Scientist: The target is a transcriptional repressor: MERKTRQRDAIRRAFGGTERPLSPQEVLDAAQEEVAGLSIATVYRTLKTLLDEAWLVLVELPGEPPRYERAGKHHHHHFRCRGCGRVYEIHGCPGNLASLLPAGFQLEQHDILLYGRCAECVAAS
The starting minibinder is: DEDREFFRFIFEAIRKYIFEEIIEQLKRYWPKIPRREKHPNVYVPLDFEYGGQPMELIIKLSVKRLN

Backbone model:
């Protein structure tokens, strides 16, 4: 379907223009410039499809709705701004965390989440 | 630059302050974890200050018990 292809491509391009995880509303805001009449419901359905295809992954925030980001990025972590609610990528890693586990445990994944105020919010206050 | 230096500070704080708490949480859960199954996610919060701004760090671990 050509219309669904345009909607999907516009949504995918929203992620190509940014280095940070996006909420469904942020995806809608970016993709609406390309596709007239794009609804939030279509965004949710498309995001679900892209997750099922492993094109996107979820960024889980305890107690909050998740964000979405491209799959296949190098290992990274996240910073959530308490002022604006945006989520940013953090690159770098403490490394070697597996060596600290007791015998009999295997580290499969680790995620680091920081909360604070971003530079823009600090400057605005 | 300042952003790189900030994140280096954050990672050093993780190494210095959080590993012991991670080990203590794993020790607390160890008798209750079924062998060969995933441990529930371990969340370790740390409150700290950087540049006069309050910060919170949460590290989440996915750990599997082997024996």
All structures and outcomes here are computed rather than measured.

Could F11->L with I59->L give the binder a tighter hold on the target?

Colleague: Yes, a much tighter predicted hold, making this the incumbent. The binder's helix residue L11 stays against the target's I90 and G92 to P94 but leaves H77. Its strand residue L59 adds the target's L97 to I112. Leucine may fit these sites better, though neither mutation is isolated.

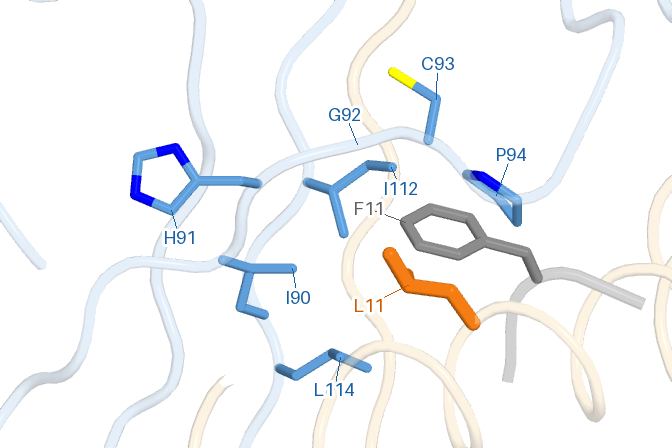
F11->L beside the target's I90 and P94, with the old side chain gray, the new orange and the target blue. These views use one predicted model apiece and draw its polar contacts as dashes; only those that persist from model to model count as bonds in the text.

Scientist: Assess whether F19->M, K60->M, V63->P and L66->M damage binding.

Colleague: They don't; predicted binding is stable, and the incumbent stays. The binder's M19 keeps only the target's L100, and P63 only L101. M60 and M66 preserve their backbone hydrogen bonds, and M60 gains packing on the target's H110 and D111, perhaps compensating.

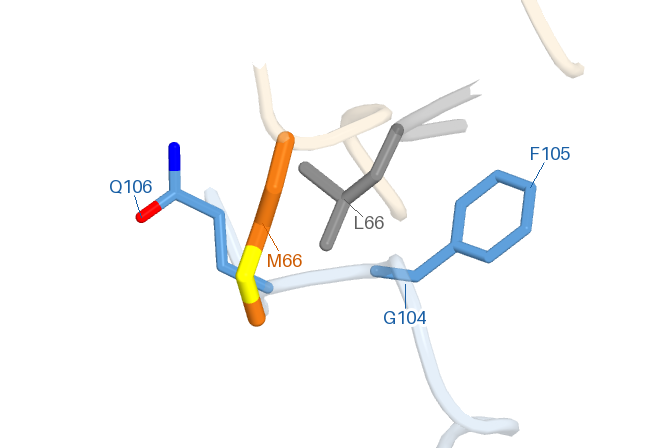
L66->M beside the target's G104, F105 and Q106.

Scientist: What's the likely effect of F19->M, N41->V and S62->N?

Colleague: Likely no real change, so they aren't kept. The binder's M19 covers the target's P94 and L100 but drops G95 and L97, suggesting a flexible hydrophobe suffices. N62 retains serine's backbone bonds, and position 41 stays off the interface.

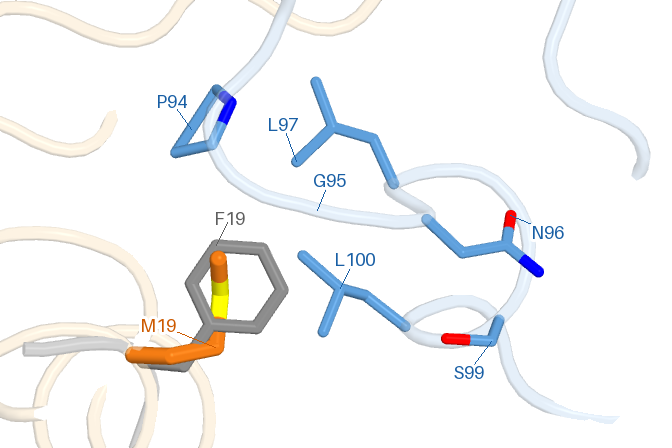
F19->M beside the target's P94, L97 and L100.

Scientist: What's the effect of F6->R with K64->R?

Colleague: Negative, as predicted against the incumbent. The binder's R64 gains a salt bridge to the target's E108, but R6 trades packing on the target's C118 and A119 for a hydrogen bond to R117's backbone. Binder L11 also loses some packing, which may contribute.

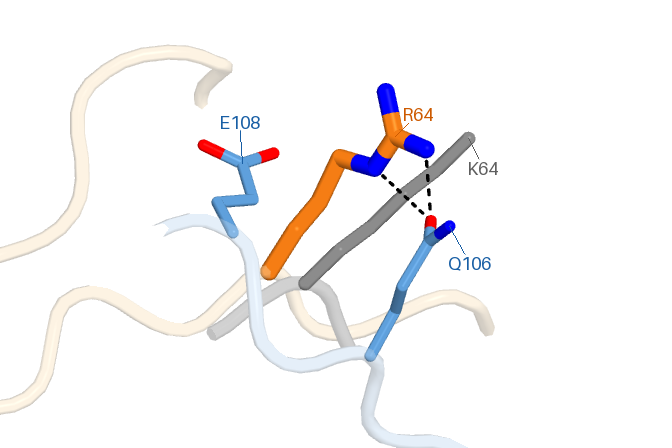
K64->R beside the target's Q106 and E108.

Scientist: Is binding preserved with F19->T, I33->M, L57->I and L59->F?

Colleague: No, the prediction drops sharply. The binder's small, polar T19 abandons the target's patch from P94 to L100, plausibly leaving hydrophobic surface uncovered. The other three keep their partners.

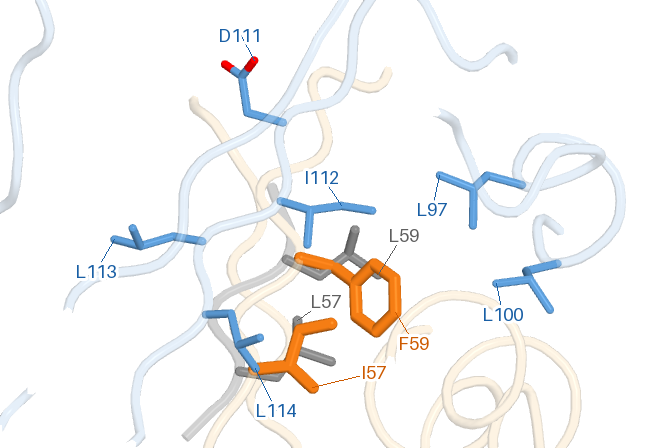
L59->F and L57->I near the target's L97, I112 and L114.

Scientist: Could F6->I, R15->Y, P40->A and K64->M tighten the hold?

Colleague: No, a looser hold is expected. The binder's I6 leaves the target's C118 and A119, and A40 loses proline's faint touch on F105. Y15 shifts from the target's P94 to N96 and L100. M64 keeps lysine's contacts but lacks a charge to complement the target's E108.

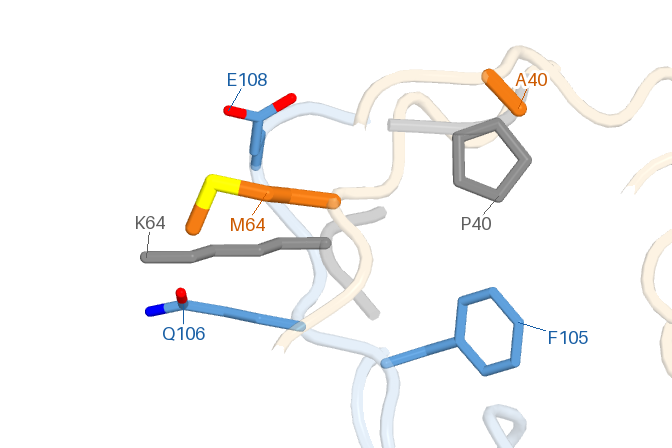
K64->M and P40->A near the target's F105, Q106 and E108.

Scientist: Assess whether F19->W, F48->E and L57->M damage binding.

Colleague: They do; modelled binding suffers badly. The binder's W19 touches only the target's L97, perhaps being too bulky. Charged E48 loses phenylalanine's packing on the target's L114, while M57 keeps L114 and adds I112.

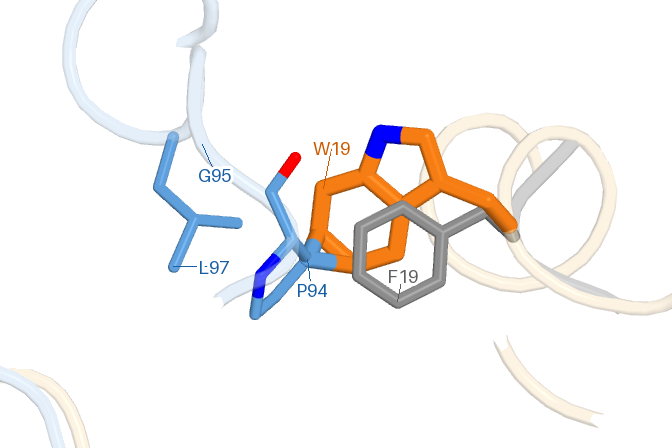
F19->W near the target's P94, G95 and L97, with the old binder laid onto the new pose.

Scientist: What's the likely effect of F48->V, E56->G, K60->R and V63->I?

Colleague: Likely a large loss. The binder's V48 leaves the target's L114, I63 leaves L107, and G56 gives up Y115 packing and an R82 salt bridge. Glycine may also destabilize the strand. R60's new salt bridge to the target's D111 doesn't rescue the mutant.

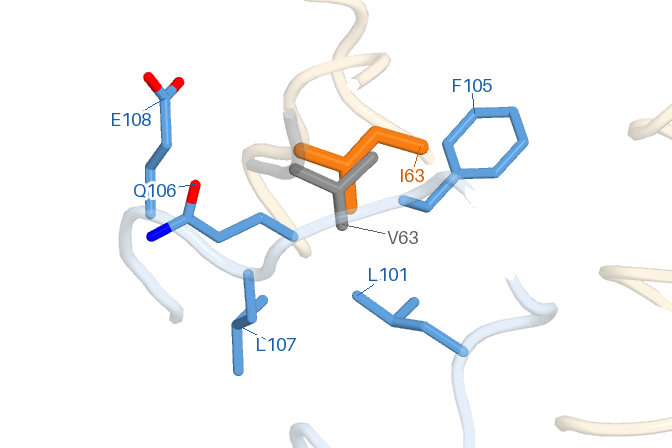
V63->I beside the target's L101, F105 and L107.

Scientist: What's the effect of I14->F, P54->S and V63->W?

Colleague: Negative, in the predictions. Both enlarged binder side chains lose a target partner: F14 drops L114, and W63 drops L107. They may fit poorly, despite S54's new backbone bond to the target's R82.

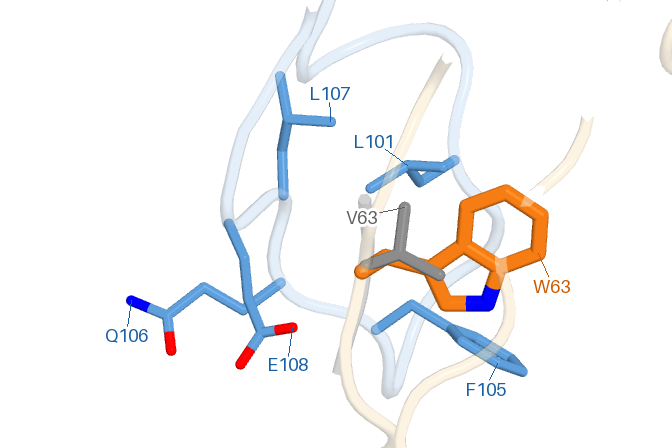
V63->W beside the target's L101, F105 and L107.

Scientist: Is binding preserved with D3->N, M55->I and K64->R?

Colleague: Preserved and improved, by prediction, so this becomes the incumbent. The binder's N3 adds a hydrogen bond to the target's A119 backbone, and R64 adds one to Q106 plus a salt bridge to E108. I55 only grazes the target. These polar links may help, though K64->R also appeared in a losing mutant.

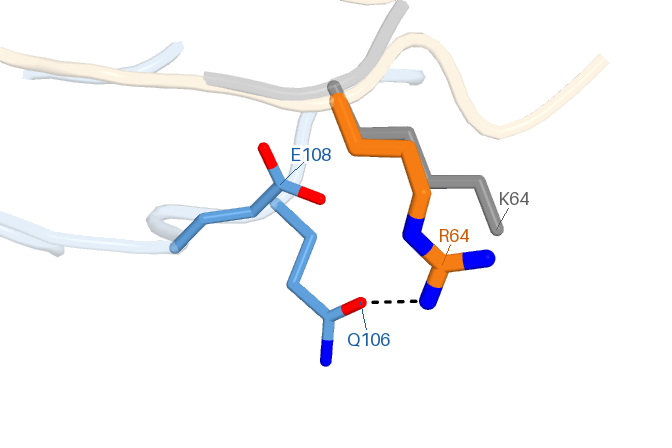
K64->R beside the target's Q106 and E108.

Scientist: Could F19->D, W30->L and R64->Y tighten the hold?

Colleague: No, the computed hold loosens. The binder's D19 drops the target's L97 and puts a charge against hydrophobic L100. L30 swaps the target's L101 for F105, and Y64 loses arginine's extra hydrogen bond and salt bridge.

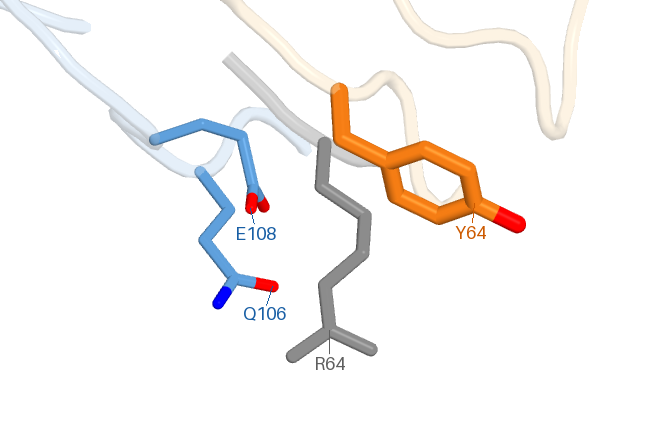
R64->Y beside the target's Q106 and E108.

Scientist: Assess whether F7->S with L59->F damages binding.

Colleague: It does; predicted binding suffers greatly. The binder's S7 bonds to the target's E89 backbone but loses the aromatic partners F79 and Y88. F59 adds the target's L97, yet both mutants carrying it fare badly, so crowding is possible.

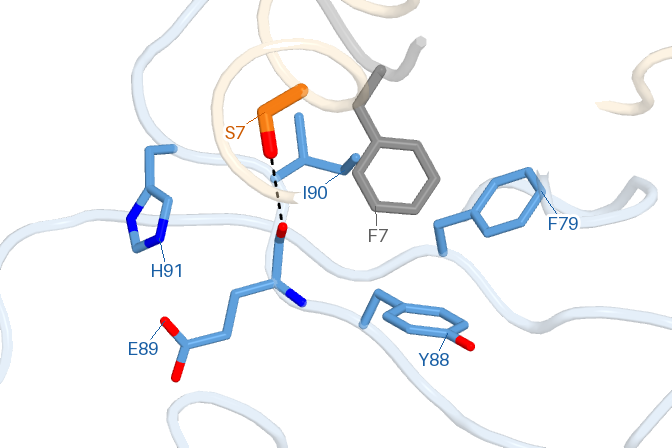
F7->S near the target's F79, Y88, E89 and I90.

Scientist: What's the likely effect of F6->R, Y43->K, E56->L and K60->T?

Colleague: Likely a gain, and this is the new incumbent. The binder's R6 leaves the target's F79 and C118 but bonds to R117's backbone. L56 keeps the target's Y115 without the R82 salt bridge, T60 keeps its backbone bond, and K43 makes no steady contact. Threonine suits strands, but the contacts don't explain the gain, and F6->R earlier accompanied a loss.

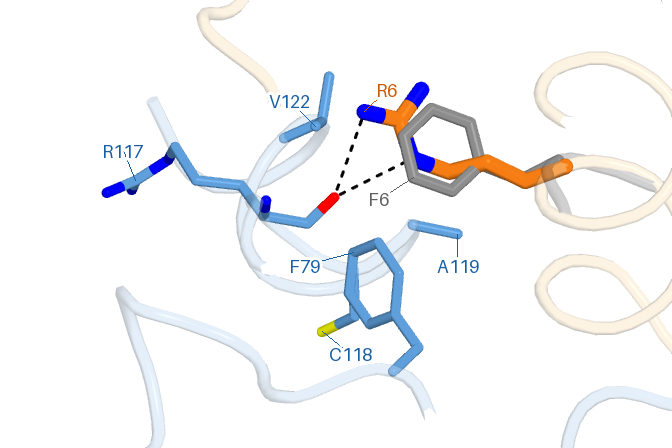
F6->R near the target's R117, C118 and A119.

Scientist: What's the effect of R6->K, I58->V and L61->F?

Colleague: Negative, with a large predicted drop. The binder's K6 loses the target's A119, V58 keeps its contacts, and F61 adds H110 to L107. Several binder helix contacts disappear, so the larger ring might disturb the fit.

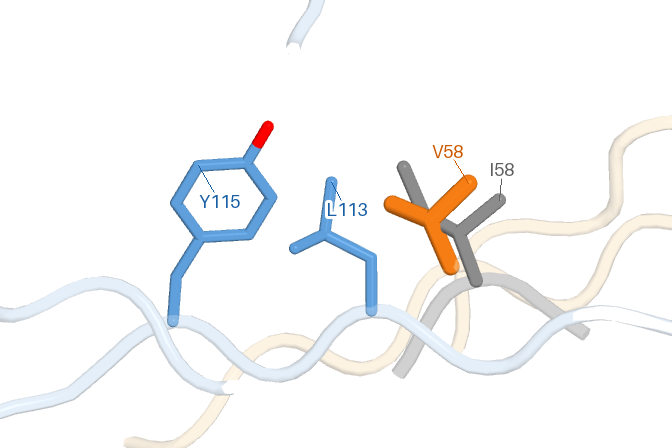
I58->V beside the target's L113 and Y115.

Scientist: Is binding preserved with L59->I and R65->D?

Colleague: No, it's predicted to be reduced. The binder's I59 only brushes the target's L97, where leucine packed, perhaps because it branches nearer the backbone. D65 still touches the target's F105, but the charge reversal could also matter.

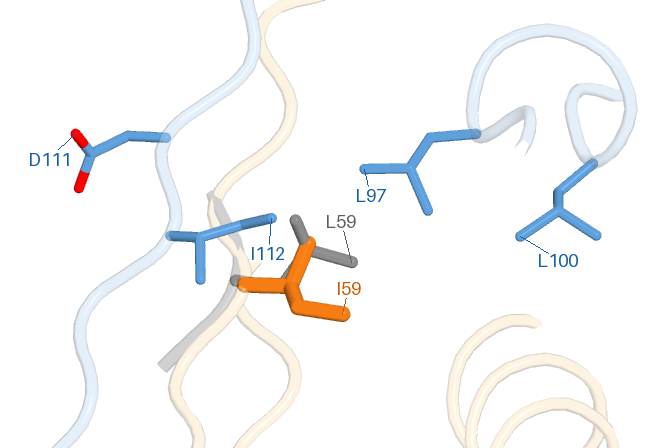
L59->I near the target's L97 and I112.

Scientist: Could I14->M with I33->G tighten the hold?

Colleague: No, a far looser hold is predicted. The binder's M14 leaves the target's P94, and G33, in a loop, leaves F105. Both isoleucines may be useful hydrophobic anchors.

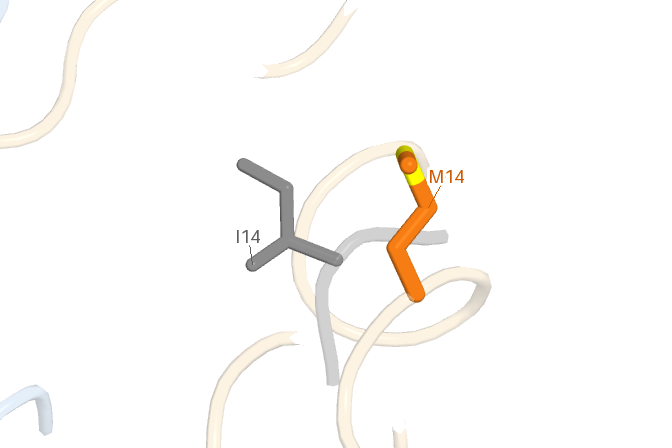
I14->M, with the old binder laid onto the new pose and no target residue close enough to draw.

Scientist: Assess whether R6->V, L11->V and W30->I damage binding.

Colleague: They do; computed binding suffers. The binder's V6 loses its target contacts, V11 keeps only the target's C93, and I30 drops L101. These smaller side chains probably lack the reach.

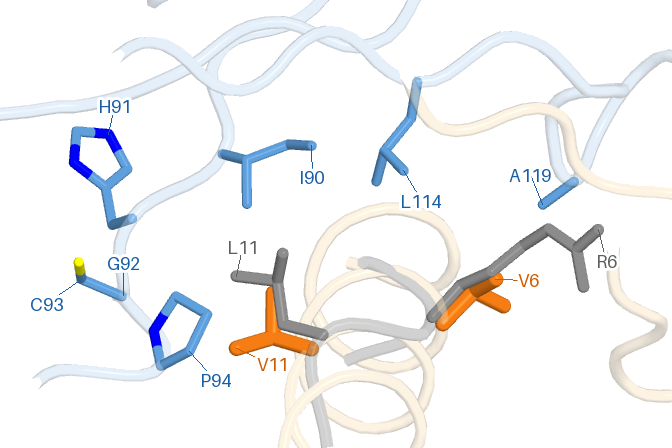
L11->V and R6->V near the target's I90, C93, P94 and A119.

Scientist: What's the likely effect of R4->K, F7->Y, L56->D and R64->N?

Colleague: Likely a large loss. The binder's K4 and Y7 keep their partners, and D56 restores a salt bridge to the target's R82. However, N64 loses the extra Q106 bond, and binder R6 disengages. Aspartate and asparagine suit strands poorly, which may contribute.

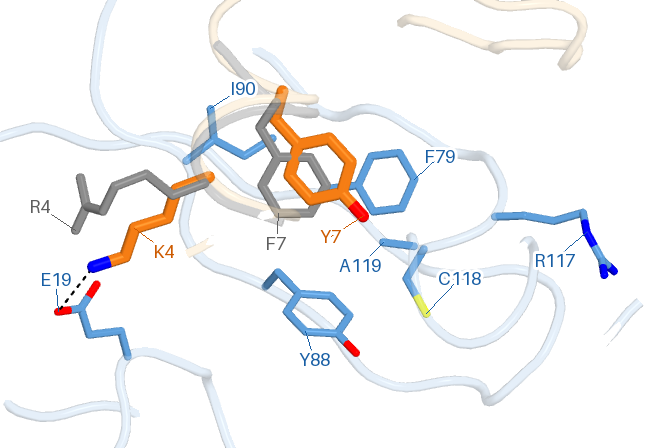
F7->Y and R4->K near the target's E19, F79, Y88 and I90.

Scientist: What's the effect of E2->H, L11->F, H39->E and L61->I?

Colleague: Negative, and strongly so in the predictions. The binder's E39 loses histidine's hydrogen bond to the target's E108 and may repel it. H2 remains marginal, F11 keeps leucine's partners, and I61 adds the target's H110.

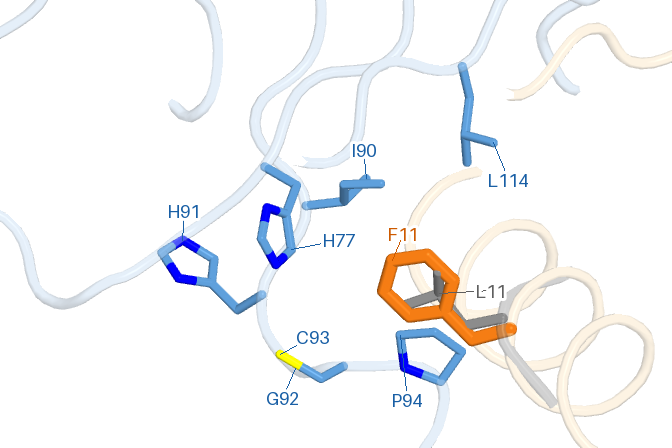
L11->F beside the target's I90, G92, C93 and P94.

Scientist: Which design is best overall?

Colleague: The incumbent carrying D3->N, F6->R, F11->L, Y43->K, M55->I, E56->L, I59->L, K60->T and K64->R, predicted to bind far better than the start: DENRERFRFILEAIRKYIFEEIIEQLKRYWPKIPRREKHPNVKVPLDFEYGGQPILLILTLSVRRLN

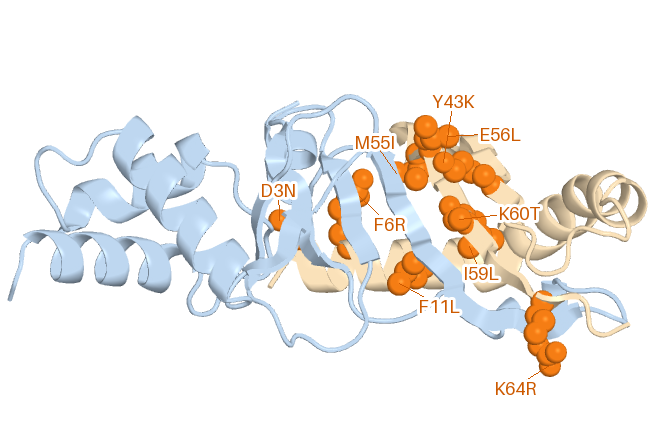
The final complex, target pale blue and binder pale orange, with changed side chains as orange spheres.

Scientist: What does this target want from a binder?

Colleague: The predictions favor a strand, around binder positions 56 to 66, pairing its backbone with the target from Y115 to G104. Along it, they favor moderate hydrophobes: L59 against the target's L97, L61 against L107, and V63 against L101, F105 and L107. Binder R64 and H39 supply polar links to the target's Q106 and E108, respectively.

On the binder's helix, they favor aromatic F7 against the target's F79 and Y88, L11 and I14 against P94, and phenylalanine or methionine at 19 against L100. Binder W30 and I33 cover the target's F105.

They disfavor shrinking these anchors or making them polar, large rings at binder positions 59, 61 and 63, glycine or aspartate at 56, and an acid at 39. Since mutations always come in groups, each preference remains an inference.